Mutating a minibinder against a Brevibacillus centrosporus acetyltransferase

The target was a GNAT family acetyltransferase from Brevibacillus centrosporus, possibly just one domain of it.

Target sequence: MIDSRAQGRGYAKEFLDCLTAWYRENGYHSLHLAVLEKNQAVIPFYEAYGFTTYEERVSEKLGRVFCMAYPLDPSTQV

Starting binder: SNKEEIVIDAGKLIDYVLDVVDIIKDEIKKNPDYDDPKTYKKIFKKVRKKAKKKRKEKGLDNKALGDEIIDLMVKNLLKILVAEKKEEEEANQ

Structure prediction before any mutation:
């Protein structure tokens, strides 16, 4: 594979397009992801796609968890 | 209608997508006539079954990542990966 990391982000973007399209069509207002601290390196990818971190939680079992959301409502204003 | 918000493990999601890509590449390799419509349909059916099995193996919630989403993902990724394979073969001729 020539550049598996770059190709992987392209495939992951394609999947996120499918996921967000389905959730939007099915009436969800937002899509939420949990990112464990050990996986925080993926956060920039999700931010570039349009996710925003809205909360950090600390769990004794899981440690720090970053909660990210992607708005699905065509109108994000109240 | 309002639906409950669903939370997906972001790290598992990327790993899953890459595993599905590998499944697709393997099926294309096993089927040199992948561009034939009957063979393409066979590949699609086989990959979607394997992708749903992989979802379970990864512990991904089938409510959050339902069959319709998997089918759409497989449809689109198979199209991309077949196009990439065709370009590779043309470059080697």

All structures and binding outcomes here were predicted by computer, and none was measured.

Mutant 1 combined E4Y, L65A, I69V and L81F. Binder E4 had grazed target Y28, L65 lay against F15, I69 against F15, L19, W22 and Y23, and L81 against Y11. My guess from the prediction was that the set weakened binding. Y4 gained a firmer contact and F81 kept its partner, but A65 hardly reached F15 and V69 lost Y23. Shrinking both side chains probably left this hydrophobic patch underfilled.

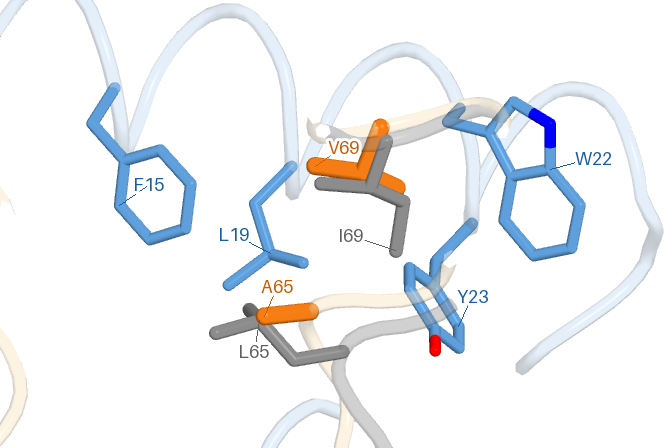
I69V and L65A near target F15, L19, W22 and Y23, with old side chains gray, new ones orange and target residues blue. Only one of the repeated predictions is pictured each time, with dashes for its possible hydrogen bonds; the discussion ignores those that don't recur across predictions.

Mutant 2 was E5L, at a loop residue resting on target H32. The mutation presumably left the binder on par with the parent. Leucine made the same contact, suggesting that the charge mattered little.

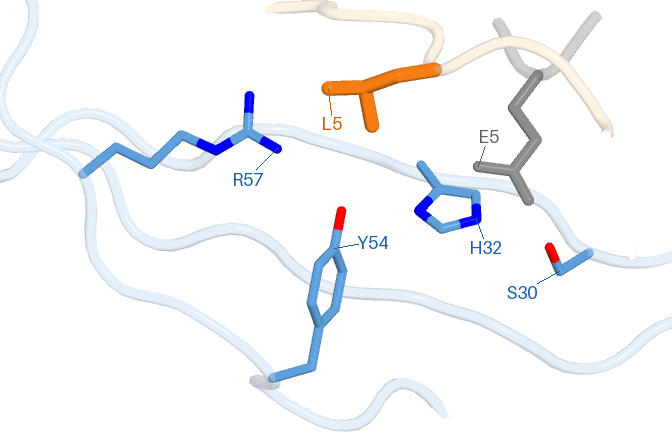
E5L with target S30, H32, Y54 and R57.

Mutant 3 was E68Q, in helix 3, where glutamate hydrogen-bonded to target W22. The variant was predicted to perform about as well as the parent. Glutamine kept the bond, as its amide oxygen can also accept a hydrogen from an indole NH.

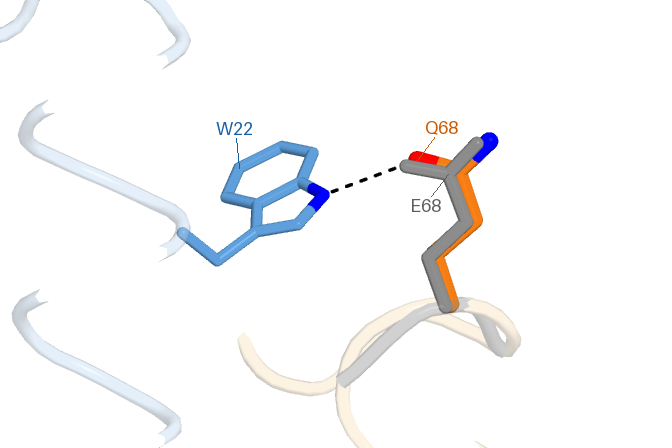
E68Q beside target W22.

Mutant 4 was A10G, in helix 1. The alanine touched target L33 and Y46, while its backbone hydrogen-bonded to A34 and Y46. The modelled grip tightened, and this became the parent. Glycine gave up the packing but kept the backbone bonds, and binder L65 gained target L19. Dropping the methyl may have eased a close backbone approach, though the contacts alone did not explain the gain.

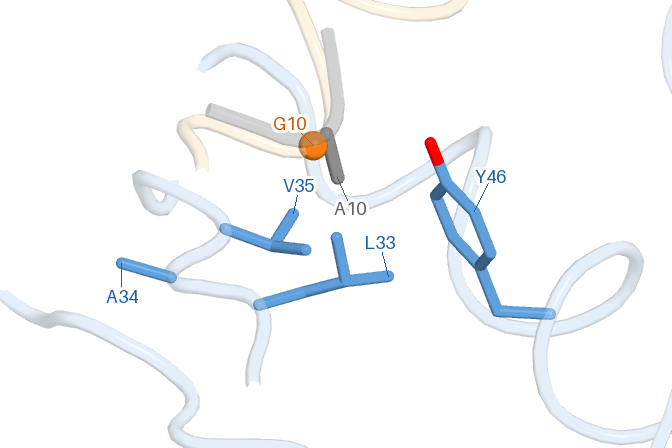
A10G with target L33, A34, V35 and Y46.

Mutant 5 combined L13I, V21I, L72Y and L77V. Binder L13 had met target F15, V21 met Y11, L72 met C18, and L77 met Y11 and E14. The predicted complex seemed far more loosely bound. I13, I21 and Y72 kept their partners, but V77 made no steady contact. Binder I14 also lost target Y46, and N76 lost its bond to E14. Valine was probably too short, though the other mutations could have shared the blame.

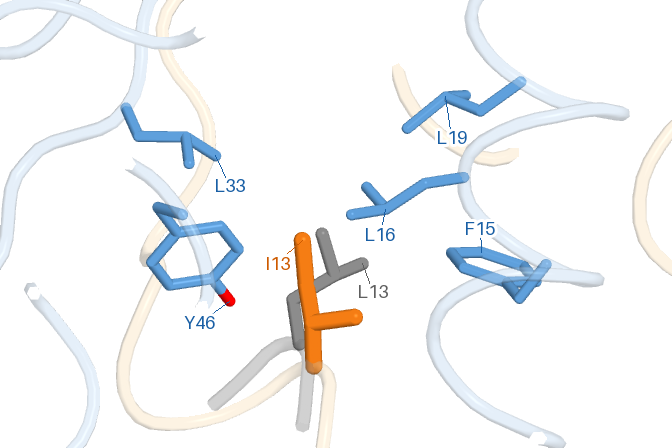
L13I with target F15, L16, L19, L33 and Y46.

Mutant 6 was V17M, at a helix 1 residue lying against target Y11 and F15. The takeaway was that predicted binding held steady. Methionine also reached target A12, but binder I6 and L65 lost contacts with Y23 and L19, perhaps cancelling any benefit.

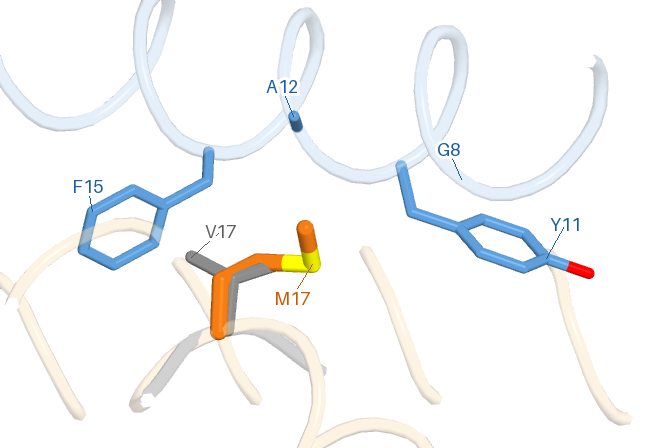
V17M with target G8, Y11, A12 and F15.

Mutant 7 was E84D. The glutamate hydrogen-bonded to target Q7 and Y11 and leaned on the Y11 ring. My reading of the model was that binding stayed about the same. The shorter aspartate kept only the Y11 bond, so the rest looked dispensable.

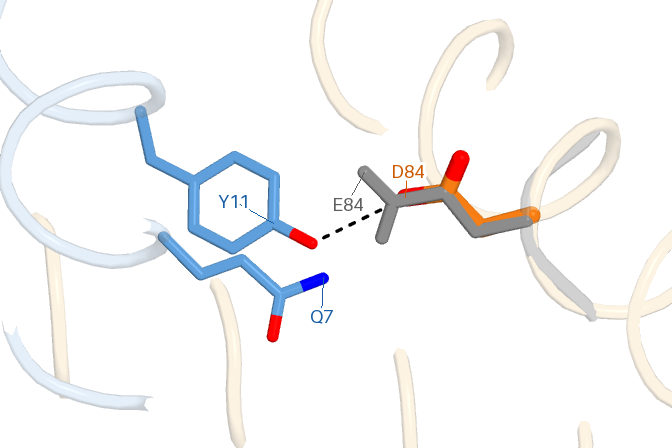
E84D with target Q7 and Y11.

Mutant 8 was V7Y, at a loop residue touching target H32 and A34. This presumably made the binder neither better nor worse than the parent. Tyrosine kept H32 and traded A34 for C67, so there was apparently room for a ring but no reward.

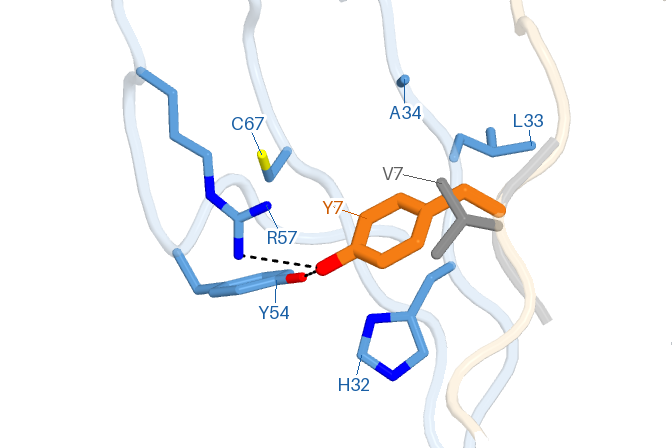
V7Y with target H32, A34, C67 and their neighbors.

Mutant 9 combined E4S, L13F, L65V and I69V. Binder E4 had skimmed target Y28, L13 touched F15, L65 touched F15 and L19, and I69 touched F15, L19, W22 and Y23. The variant was expected to perform on par with the parent. S4 stayed marginal, V65 lost L19 and V69 lost Y23, while F13 spread across F15, L16, L19 and Y46. The larger ring may have compensated for the smaller valines.

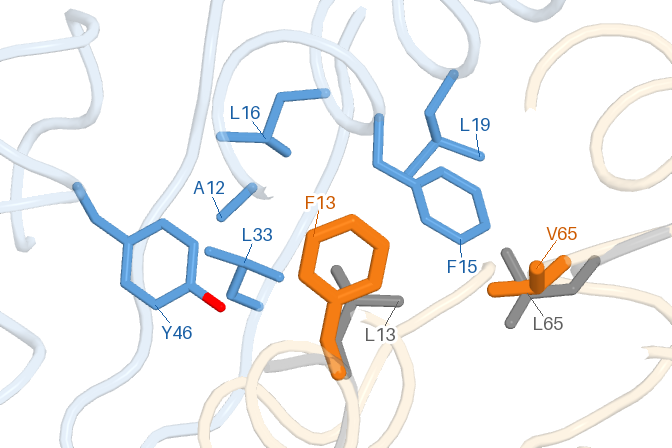
L13F and L65V with target F15, L16, L19, Y46 and nearby residues.

Mutant 10 was K3H. The lysine rested on target Y28 and hydrogen-bonded to the backbone of N26. The computed grip stayed much as it was. Histidine kept Y28 without the bond, which suggested that the bond contributed little.

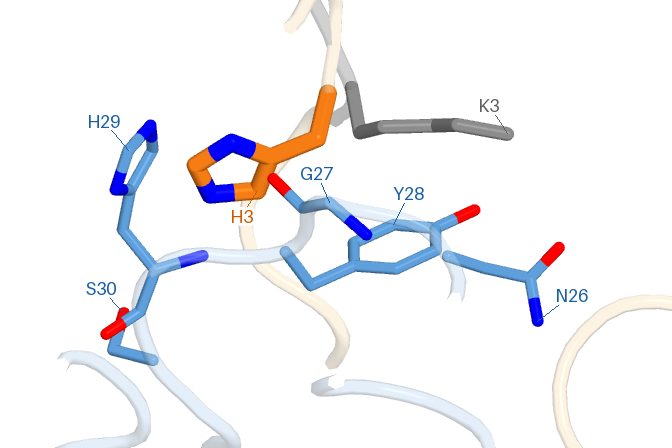
K3H beside target N26 through S30.

Mutant 11 combined E5M, D9E, E68G and M73R. Binder E5 had bonded to target H32, D9 brushed A34 and L36, E68 bonded to W22, and M73 lay against F15. The modelled complex seemed much more loosely bound. E9 gained hydrogen bonds to target L36 and N39, but M5 only touched H32, G68 lost W22, and R73 brought a charge up against F15. Binder N76 also lost its E14 bond. Likely culprits were that charge on a hydrophobic surface and a helix-destabilizing glycine.

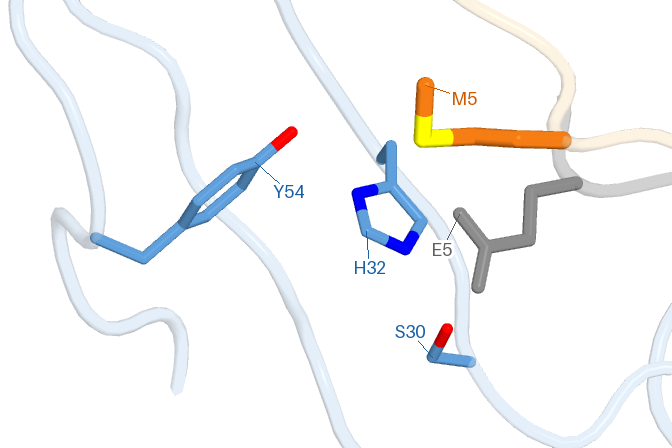
E5M with target S30, H32 and Y54.

Mutant 12 was I69W, replacing the helix 3 isoleucine nestled among target F15, L19, W22 and Y23. Here predicted binding deteriorated. Tryptophan gained C18 but lost Y23, while binder L65 lost F15 and E68 lost its W22 bond. The indole was probably bulky enough to displace its neighbors.

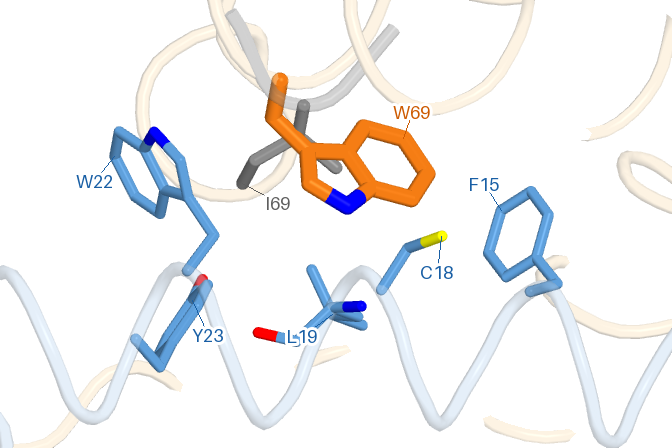
I69W with target F15, C18, L19, W22 and Y23.

Mutant 13 combined N2L, I6F, G10Y and A64W. Binder N2 had grazed target H29, and I6 touched Y23 and Y28 and paired with the H32 backbone. The G10 backbone bonded to A34 and Y46, and that of A64 to Y23. My guess from the prediction was that binding weakened greatly. W64 kept its bond, but L2 and F6 made little or no contact. Y10 reached target V42, F45 and Y46, yet backbone bonding vanished at binder positions 6, 8 and 10. A ring in glycine's place plausibly pried the backbones apart.

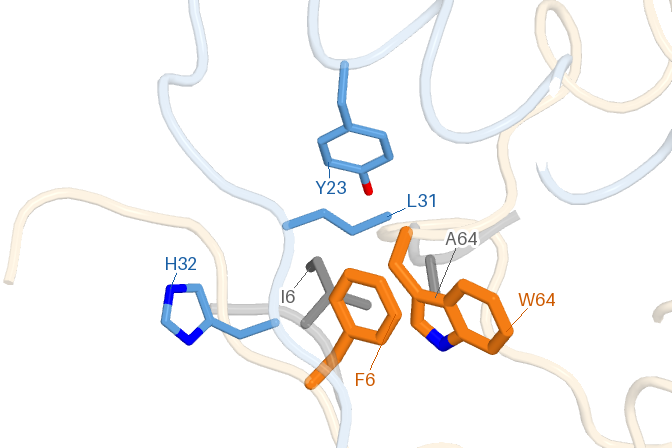
I6F and A64W near target Y23, L31 and H32, with the old binder laid onto the new pose.

Mutant 14 combined D9N, L13I, L72Y and L77I. Binder D9 had brushed target A34 and L36, L13 met F15, L72 met C18, and L77 met Y11 and E14. The set presumably made the binder far inferior to the parent. N9 stayed marginal, I13 and Y72 kept their partners, and I77 scarcely reached its own. The I14 contact with target Y46 and the N76 bond to E14 disappeared, as in mutant 5. Both mutants had L13I, L72Y and a beta-branched residue at 77, so any of these could have been responsible.

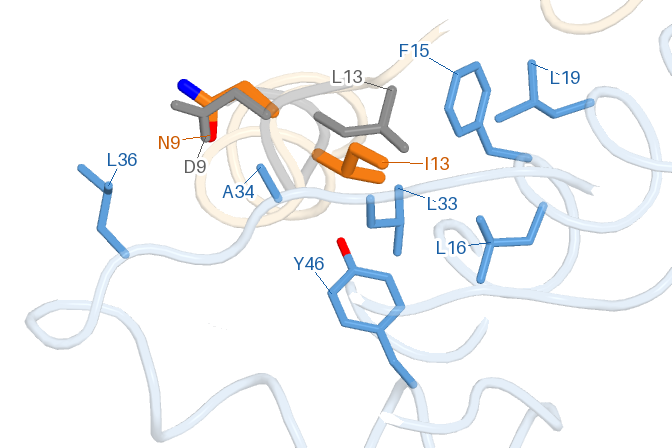
L13I and D9N with target F15, A34, L36, Y46 and nearby residues.

Mutant 15 combined I8Y, E68M, I69T and L81Y. Binder I8 had touched target L19 and L33 and paired with the H32 and A34 backbone. E68 bonded to W22, I69 filled the patch around L19, and L81 touched Y11. The variant was predicted to perform worse than the parent. Y8 kept the pairing, touched L19, Y23 and L31, and hydrogen-bonded to Y23. However, M68 lost W22, T69 retained only L19, and Y81 hardly met Y11. The helix 3 losses probably outweighed anything Y8 added.

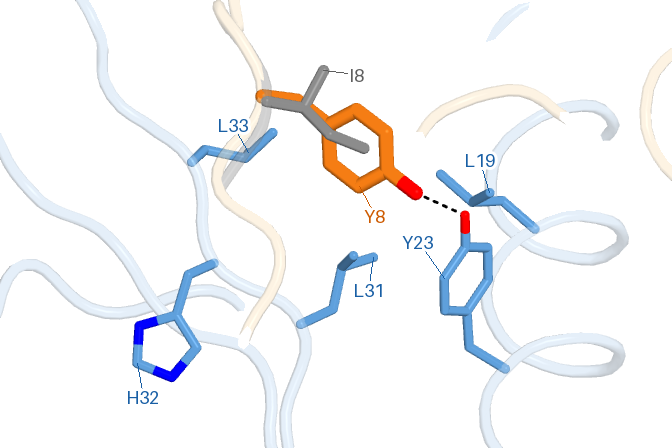
I8Y with target L19, Y23, L31, H32 and L33.

Mutant 16 was I6F alone. The isoleucine touched target Y23 and Y28 and paired with the H32 backbone. The modelled grip was about unchanged. Phenylalanine kept only Y28, so this position looked forgiving, and I6F by itself was unlikely to explain mutant 13.

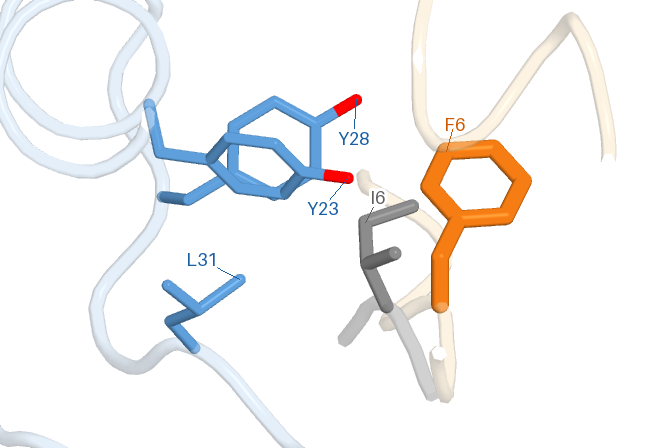
I6F with target Y23, Y28 and L31.

Mutant 17 combined E5V, A64M, N76L and E84K. Binder E5 had hydrogen-bonded to target H32, the A64 backbone to Y23, N76 to E14, and E84 to Q7 and Y11. The predicted complex seemed more loosely bound. Only the backbone bond at 64 survived among these, and binder L72 and L77 lost target C18 and E14. Since E5L had been tolerated, I suspected the polar contacts lost at 76 and 84.

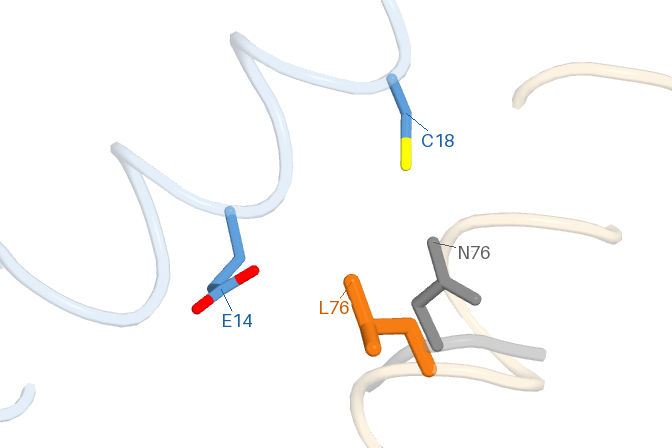
N76L with target E14 and C18.

Mutant 18 combined K3H, I8F, L18M and K45R. Binder K3 had contacted target N26 and Y28, I8 touched L19 and L33, L18 grazed G8, and K45 had no steady partner. The takeaway was that predicted binding improved, making this the parent. F8 kept the backbone pairing and settled against L19, Y23 and L31, while M18 closed onto G8. H3 retained Y28, and R45 stayed off the interface. K3H alone had been neutral, so fuller packing at 8 or 18 was the likeliest cause, though neither was tested singly.

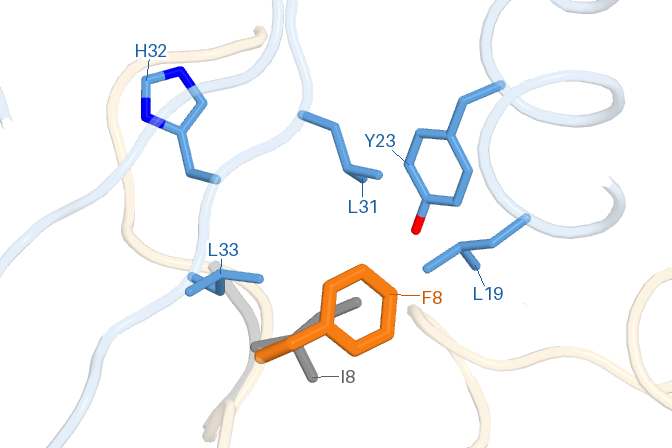
I8F with target L19, Y23, L31, H32 and L33.

Mutant 19 combined V17G, A64R, E68Q and L77F. Binder V17 had touched target Y11 and F15, the A64 backbone bonded to Y23, E68 bonded to W22, and L77 touched Y11 and E14. My reading of the model was that binding weakened. R64 and F77 kept their contacts, Q68 touched W22 without bonding, and G17 almost lost the target. Removing a hydrophobic side chain and putting glycine within a helix probably did the harm.

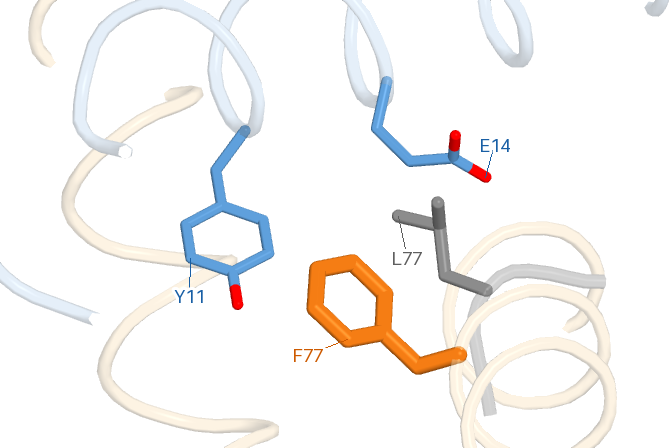
L77F near target Y11 and E14, with the old binder laid onto the new pose.

The best design was mutant 18, carrying K3H, I8F, A10G, L18M and K45R. It was predicted to bind far better than the starting binder, with a confidently modelled interface.

Final binder: SNHEEIVFDGGKLIDYVMDVVDIIKDEIKKNPDYDDPKTYKKIFRKVRKKAKKKRKEKGLDNKALGDEIIDLMVKNLLKILVAEKKEEEEANQ

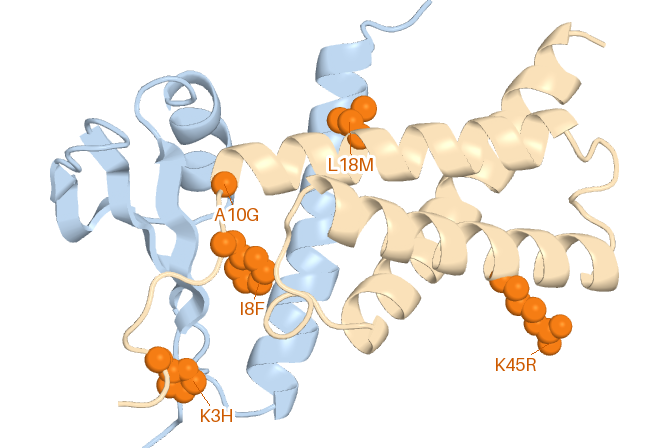
The final complex, with the target pale blue, the binder pale orange and side chains that differ from the start as orange spheres.

For this target, the predictions favored backbone pairing from binder positions 8 and 10 to target H32 and A34, with glycine at 10 and probably phenylalanine at 8. They favored hydrophobic side chains at 13, 14, 17, 65, 69 and 73 over the target surface formed by F15, L19, W22, Y23 and Y46, with isoleucine a good fit at 69. Around target G8, Y11 and E14, the best design used M18, V21, L77, I80 and L81. Polar partners for target W22, E14 and Y11 looked worth keeping at 68, 76 and 84, while positions 3, 5, 6 and 7 tolerated substitution.

The clearest thing to avoid was tryptophan at 69. On evidence from combined mutations only, the predictions also disfavored a ring at 10, glycine at 17 or 68, threonine at 69, arginine at 73, and L13I with L72Y and a beta-branched residue at 77.